The surface this binder covers is a stretch of helix and the neighboring strands on a bacterial HicA family toxin, part of a toxin-antitoxin system. It presents a mixture of charged, polar and hydrophobic side chains, and facing it is a nanobody of 121 residues with its three binding loops, CDR1, CDR2 and CDR3.

Here is the target: MSKRDKLIQKIMTGKNVSYTEASRVLIDLGYIPKQTSGGSSHITFRKNECEKIVLIQTQNPVKPYIIKQIQEALNGK

And here is the starting nanobody: QVQLQESGGGLVQAGGSLRLSCAASGRLGSTNRMGWYRQAPGKERELVATISSFGSTYYADSVRGRFTIARDNAKNTVYLQMNSLNPEDTAVYYCNAIDLDTDGPKFNHYWGQGTQVTVSS

Co-folded model of the target and the binder:
């Protein structure tokens, strides 16, 4: 099972994932990350007409409501 | 440090086809997405098509069905096949790549210099 498949499985079963793991899935799904200048810890992931998903670089594990957002993105694609 | 080099732009008649290529020099992180944006005079830059290192594609509605994006991971090269071109496709086309650093939380955005595509009626 690929590293990507393992990450998707973790997310779909509601297990904890890191900022880096969540970021990798979002990039694969087509989200474009934007980081504000000045060292902000917030990274906004945007895709077309989908709701944005905001990750916090130092927040590990990613909060449960973010996991739900990623699950919804995975189901819509 | 990754550099992107576009090729394949030019002048073409409406209804014609062009194929753009973009080669990345250097090593992209294993999780990456490459693609194309375009900017017409007096307009904002807009996304055209992207493809992930795993083959997941996205197309803007304005090009769906006419443009096809593909990549050769062994060559770190992305291609945009543009068919049924019309004057509204006239723009500078920019190659873009996004990757996530292997060890850190930081991601990088890379841009090419752009290649002109002009579609005459």
């Amino acid at each position: 099972m690929s590293k990507r498949d393992k990450l998707i499985q973790k997310i779909m079963t509601g297990k904890n994932v890191s900022y880096t793991e969540a970021s990798r899935v979002l990039i694969d799904l087509g989200y474009i990350p934007k980081q504000t200048s000045g060292g902000s810890s917030h990274i906004t992931f945007r895709k077309n007409e989908c709701e944005k998903i905001v990750l916090i670089q130092t927040q590990n594990p990613v909060k449960p409501y973010i996991i739900k957002q990623i699950q919804e993105a995975l189901n819509g694609k | 440090q990754v550099q992107l080099q576009e090729s394949g732009g030019g002048l073409v008649q409406a209804g014609g086809s062009l194929r753009l290529s973009c080669a990345a020099s250097g090593r992209l992180g294993s999780t990456n997405r490459m693609g194309w944006y375009r900017q017409a005079p007096g307009k904002e830059r807009e996304l055209v098509a992207t493809i992930s290192s795993f083959g997941s594609t996205y197309y803007a509605d304005s090009v769906r069905g006419r443009f096809t994006i593909a990549r050769d991971n062994a060559k770190n090269t992305v291609y945009l096949q543009m068919n049924s071109l019309n004057p509204e496709d006239t723009a500078v086309y920019y190659c873009n790549a996004i990757d996530l650093d292997t060890d850190g939380p930081k991601f990088n955005h890379y841009w090419g210099q752009g290649t002109q595509v002009t579609v005459s009626s």

Residues are numbered sequentially along each chain, not by an antibody scheme. All structures and binding outcomes are computed, not measured, so they may be mistaken. Each variant is made from the best design so far and compared with it.

We begin in CDR3, changing binder Asp101 to Tyr. The aspartate only grazes target Arg24. Against the target, this variant is predicted to perform worse than the starting design, which we keep. The tyrosine finds no lasting contact, although binder Ser56 gains a hydrogen bond to the backbone of target Asp28. Losing a negative charge near the arginine may be the cost.

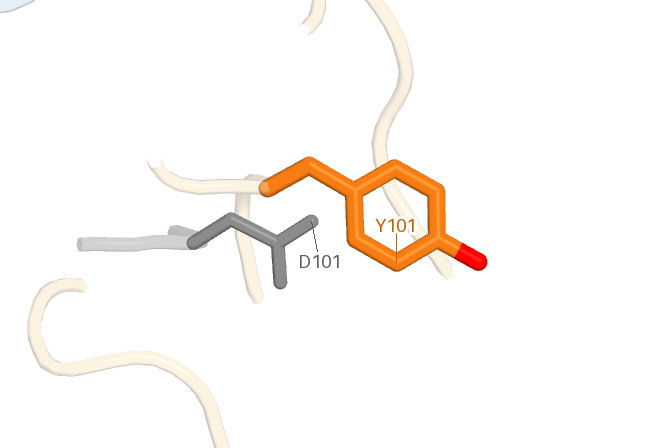
Binder Asp101 to Tyr, with the old side chain gray and the new one orange; target residues, blue in these close-ups, are too distant to appear here. These views use one predicted model apiece and draw its polar contacts as dashes; the discussion ignores those that don't recur across predictions.

Next is binder Arg33 to Tyr, in CDR1. The arginine hydrogen-bonds to the backbone of target Ile27 and Asp28 and rests against target Gly30. Predicted affinity goes sharply down, and the edit is dropped. The variant cannot be placed reliably on the target. Arginine is well suited to reaching the exposed carbonyls at the end of a helix, and a rigid ring with one hydroxyl probably cannot substitute.

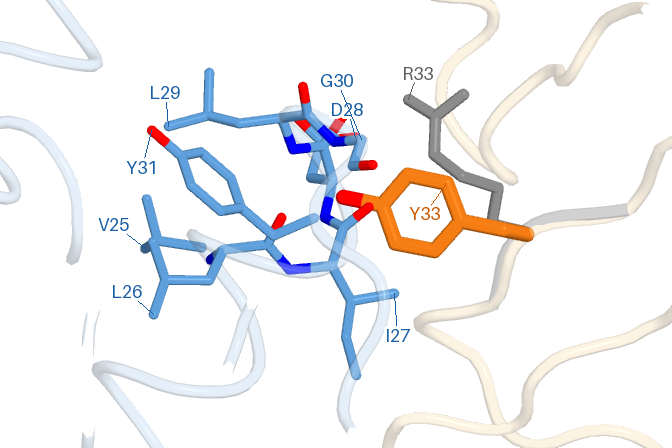
Binder Arg33 to Tyr, laid onto the earlier design's pose beside target Ile27, Asp28 and Gly30.

Now take binder Gly104 to Leu, in CDR3, where the glycine just brushes target Thr20. The computed consequence is that binding worsens, so glycine stays. No dependable bound arrangement emerges, and so faint an original contact does not explain the loss. Perhaps the loop needs glycine's backbone freedom.

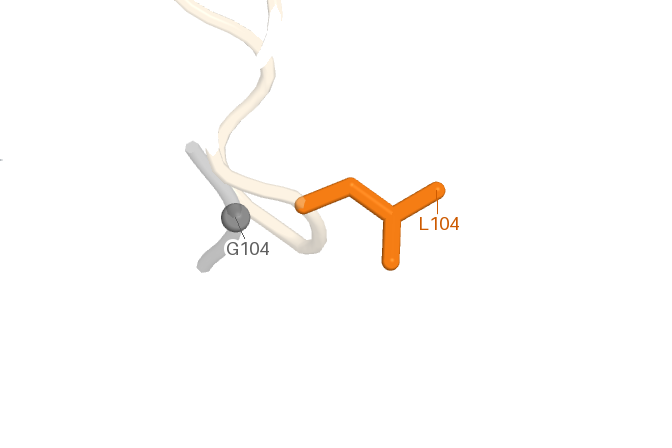
Binder Gly104 to Leu, with no target residue near enough to draw.

In CDR2 we change binder Ser52 to Asp. The serine lies against target Asp28 and hydrogen-bonds to it. If this edit is made, binding is expected to be far poorer, so we keep serine. The variant's position on the target is uncertain, but the likely trouble is that a hydrogen-bond donor becomes a negative charge right beside another one.

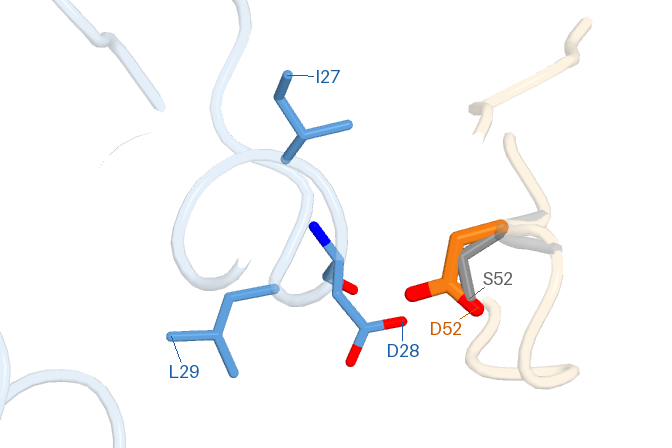
Binder Ser52 to Asp, laid onto the earlier design's pose beside target Ile27, Asp28 and Leu29.

Binder Lys106 to Arg alters a CDR3 residue with no consistent target contact. The binder carrying it roughly matches the best design so far in predicted binding, and the edit is not adopted. The arginine only skims target Gln35. Keeping the same charge at the fringe of the interface plausibly changes little.

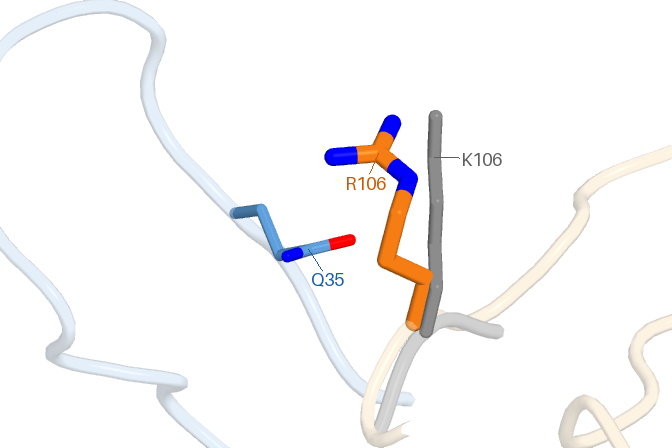
Binder Lys106 to Arg, near target Gln35.

Two edits now come together, binder Asn32 to Asp in CDR1 and Phe107 to Ile in CDR3. The asparagine lightly touches target Ile27, while the phenylalanine sits against target Pro33 and Ile43. In the prediction, the pair seems to hurt binding badly, and neither is kept. There is no trustworthy bound structure to inspect. The new charge, the missing ring or both could be responsible.

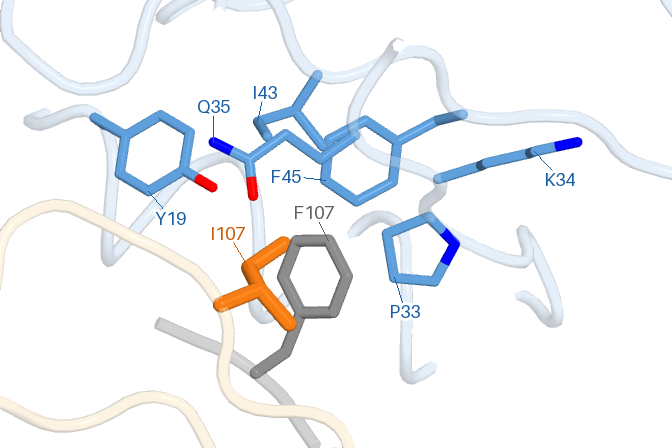
Binder Phe107 to Ile, with target residues including Pro33, Ile43 and Phe45.

Binder Tyr58 to Phe removes a hydroxyl in CDR2, where the tyrosine leans on target Asn48 and hydrogen-bonds to it. Against the target, this variant is predicted to perform on par with the best design so far, which stays unchanged. The phenylalanine lies against target Lys47 and Asn48, and binder Ser56 gains a hydrogen bond to the backbone of target Asp28. The hydroxyl's bond appears either dispensable or offset by these contacts.

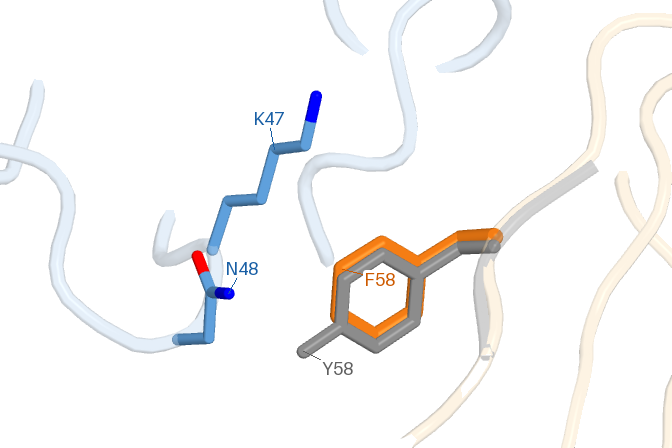
Binder Tyr58 to Phe, beside target Lys47 and Asn48.

We return to the ring that covers target Pro33 and Ile43, changing binder Phe107 to Val on its own. Computed affinity goes down, so phenylalanine remains. Valine still meets target Pro33 but loses Ile43. Being hydrophobic is apparently not enough here: the side chain probably needs the reach to span both residues.

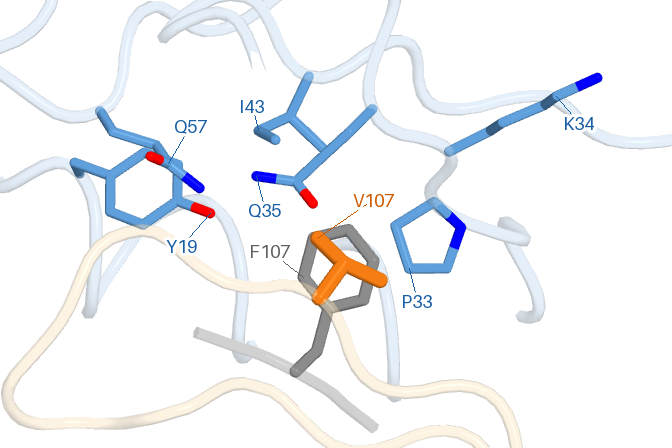
Binder Phe107 to Val, with target residues including Pro33, Gln35 and Ile43.

Also in CDR3 is binder Leu100 to Asp. The leucine nestles against target Ser23 and Arg24. The consequence is a large loss of predicted binding, and the edit is set aside. The variant has no reliable placement. A nearby arginine might seem to invite an acid, but stripping water from a short carboxylate may cost more than that attraction repays.

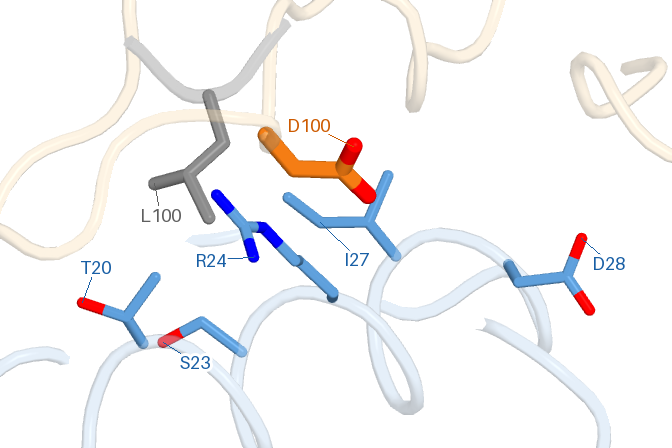
Binder Leu100 to Asp, laid onto the earlier design's pose near target Thr20, Ser23 and Arg24.

The next variant combines binder Phe54 to Trp with Tyr58 to Gly, both in CDR2. The phenylalanine rests on target Arg4 and Asp28, and the tyrosine touches and hydrogen-bonds to target Asn48. If these edits are made, binding is expected to be better, and this becomes the best design so far.

The tryptophan keeps the old ring's partners and adds target Leu7 and Arg24, while the glycine makes no lasting contact. Binder Ser56 now lies against target Asp28 and hydrogen-bonds to it, and binder Leu100 loses its packing against target Arg24. The broader ring plausibly covers more of the helical surface, but neither edit is tested alone, so the credit belongs to the pair.

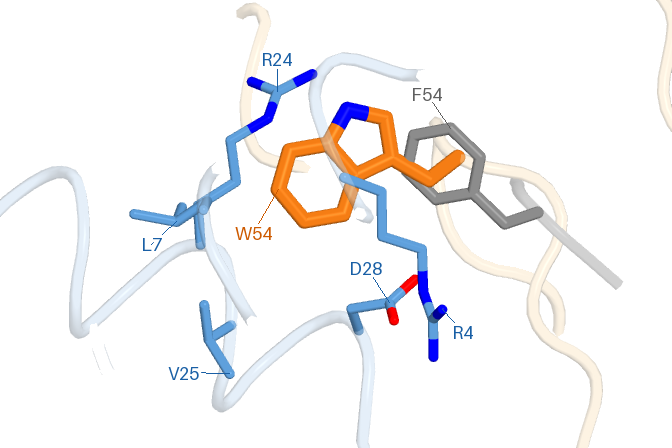
Binder Phe54 to Trp, with target Arg4, Leu7, Arg24 and Asp28.

From that design, we change binder Trp54 to Glu, replacing the ring that spans target Arg4, Leu7, Arg24 and Asp28. The binder carrying glutamate falls far short of the best design so far in modelled binding, so tryptophan stays. No convincing complex emerges. Despite the nearby arginines, glutamate probably gives up too much packing, and it may be repelled by target Asp28.

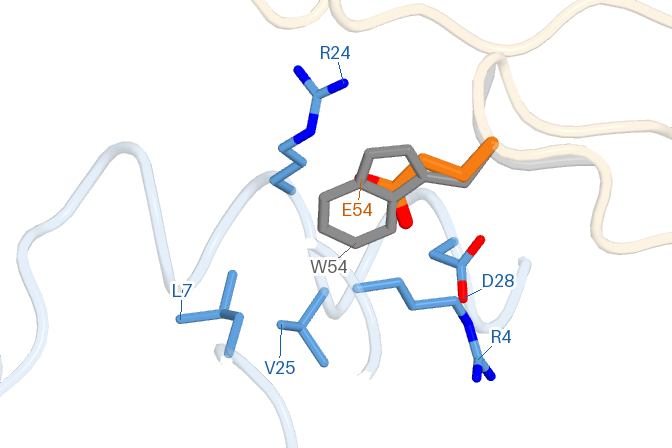
Binder Trp54 to Glu, laid onto the earlier design's pose near target Arg4, Leu7, Arg24 and Asp28.

Now consider binder Leu100 to Glu. In the current design, the leucine rests against target Thr20. This edit seems to hurt predicted binding and is not kept. The glutamate hydrogen-bonds to target Tyr19 and Ser23, and the backbones of binder Pro105 and Phe107 gain bonds to target Gln35. However, binder Pro105 loses its bond to target Tyr19, and binder Phe107 comes away from target Ser23. The new polar contacts may not repay the cost of burying a charge and disturbing the loop.

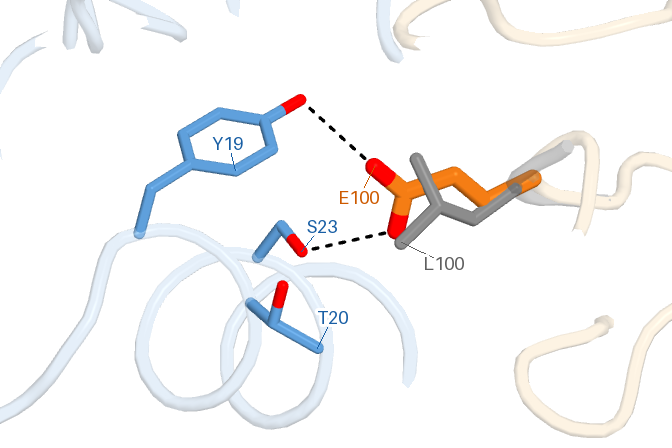
Binder Leu100 to Glu, beside target Tyr19, Thr20 and Ser23.

Binder Phe107 to Tyr adds a hydroxyl to a ring that by now contacts target Ser23, Ile27, Pro33, Ile43 and Phe45. Against the target, this variant is predicted to perform worse than the best design so far, so we retain phenylalanine. Tyrosine keeps target Pro33 and Ile43 and picks up Gln35, but loses the others. The hydroxyl probably fits poorly in this largely hydrophobic patch and shifts the ring.

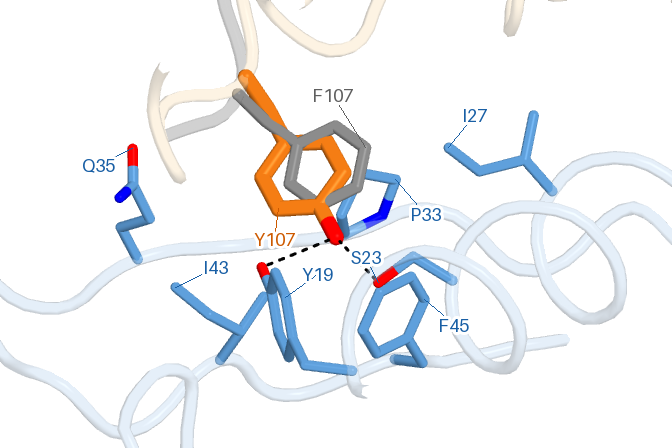
Binder Phe107 to Tyr, with target residues including Ile27, Pro33, Gln35, Ile43 and Phe45.

Back in CDR2, we change binder Ser53 to Asp. The serine makes only glancing contact with target Arg24. Predicted affinity goes up, and the edit joins Trp54 and Gly58 in the best design so far. The aspartate forms a salt bridge with that arginine. Since this is the only edit, pairing those opposite charges is the likely source of the gain.

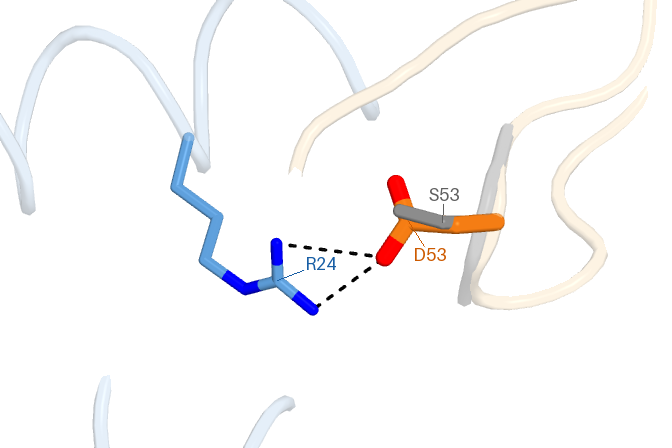
Binder Ser53 to Asp, beside target Arg24.

Next comes binder Trp54 to Tyr, with the tryptophan now lying against target Arg4, Arg24 and Asp28. The computed consequence is weaker binding, and tryptophan is retained. Tyrosine still touches target Arg4 and Asp28, and even hydrogen-bonds to the backbone of that arginine, but it no longer covers target Arg24. Ring area seems to be worth more here than the added bond.

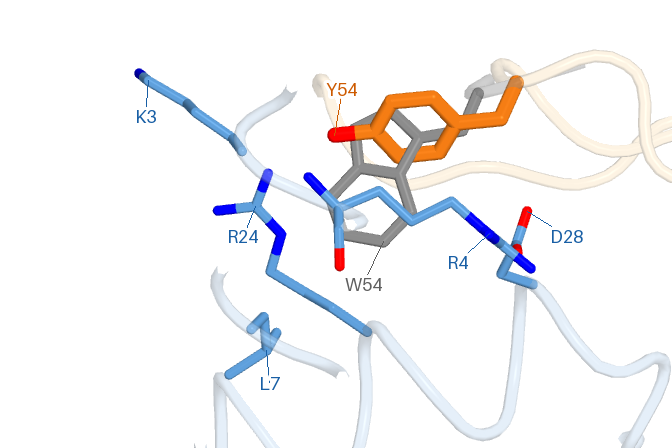
Binder Trp54 to Tyr, with target residues including Arg4, Arg24 and Asp28.

Another variant pairs binder Asp53 to Phe with Leu100 to Gly. The aspartate holds the salt bridge to target Arg24, while the leucine at this stage only brushes target Tyr19 and Thr20. If both edits are made, binding is expected to be far poorer, so neither goes forward. The bound arrangement is uncertain. Phenylalanine cannot form the salt bridge, and glycine may loosen CDR3, but we cannot separate those effects.

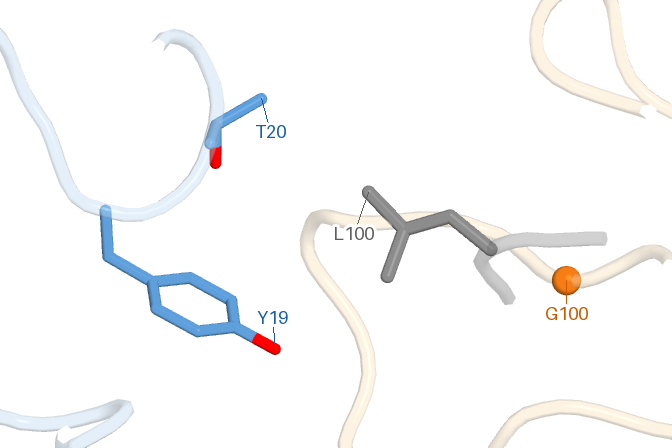
Binder Leu100 to Gly, near target Tyr19 and Thr20.

Now we combine binder Arg33 to Gly with Asp53 to Thr. The arginine bonds to the backbone of target Ile27 and Asp28 and touches Gly30, and the aspartate pairs with target Arg24. The binder carrying both edits greatly underperforms the best design so far in predicted binding and is discarded. Glycine scarcely reaches target Ile27, and threonine has no stable contact. Losing both polar anchors probably explains the fall, though the share of each is unknown.

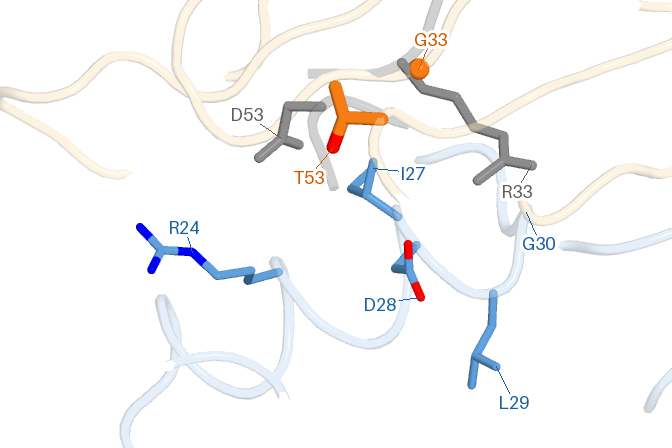
Binder Arg33 to Gly and Asp53 to Thr, with target Arg24, Ile27, Asp28 and Gly30.

Binder Trp54 to Gln puts a neutral amide in place of the ring resting on target Arg4, Arg24 and Asp28. In the prediction, this seems to hurt binding severely, and tryptophan stays. The variant cannot be positioned with confidence. Because glutamine and glutamate both fare so poorly, loss of the broad aromatic surface is a likelier explanation than charge alone.

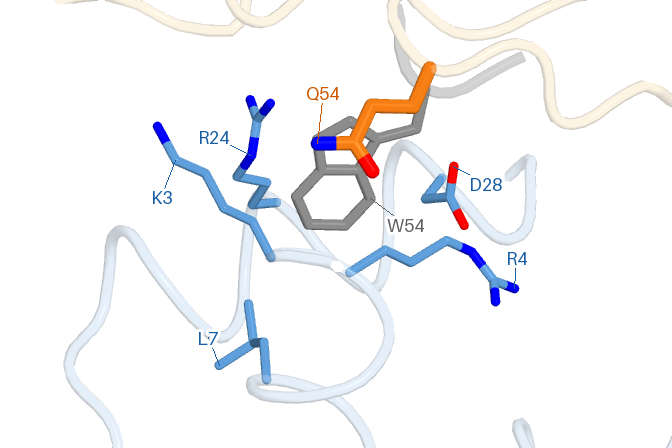
Binder Trp54 to Gln, laid onto the earlier design's pose near target Arg4, Leu7, Arg24 and Asp28.

The best design overall therefore carries Ser53 to Asp, Phe54 to Trp and Tyr58 to Gly. It is predicted to bind far better than the starting nanobody, with moderate confidence in the modelled interface.

Here is its sequence: QVQLQESGGGLVQAGGSLRLSCAASGRLGSTNRMGWYRQAPGKERELVATISDWGSTGYADSVRGRFTIARDNAKNTVYLQMNSLNPEDTAVYYCNAIDLDTDGPKFNHYWGQGTQVTVSS

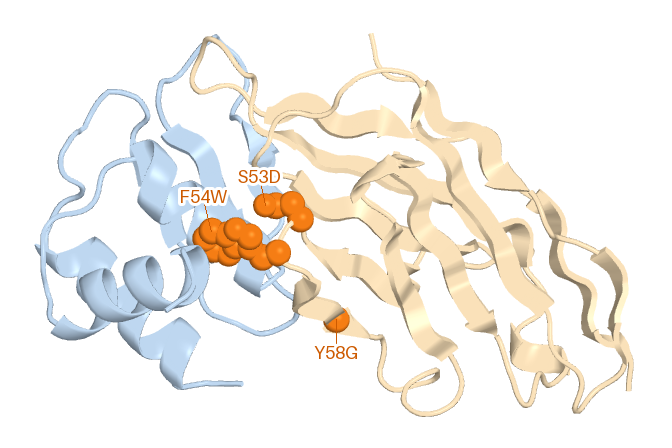
The whole final complex, with the target pale blue, the binder pale orange and the side chains that differ from the start as orange spheres.

So what does this target want from a binder? The predictions favor a close hold on the helix bearing target Arg24 and Asp28. In the binder, that means an acid at position 53 to pair with the arginine, a broad tryptophan ring at 54, and small hydrogen-bond donors, Ser52 and Ser56, beside the aspartate. Binder Arg33 supplies a long donor for the backbone at the helix's end. Binder Ser30 and Thr31 also bond to target Arg24, though they, like Ser56, are never edited.

Toward the strands, the predictions favor phenylalanine at binder position 107, spanning the hydrophobic patch around target Ile27, Pro33, Ile43 and Phe45. Binder Ile98, Pro105 and His109 add contacts that remain untested. The same loop does best keeping Leu100, Asp101 and Gly104, while binder positions 58 and 106 appear more forgiving.

The predictions disfavor acids at binder positions 52 and 100, smaller or more polar replacements for Trp54 and Phe107, and the loss of Arg33. They favor a new charge where it can meet a partner while preserving the surrounding fit, and suggest that extra hydrogen bonds are a poor trade for lost packing on this surface.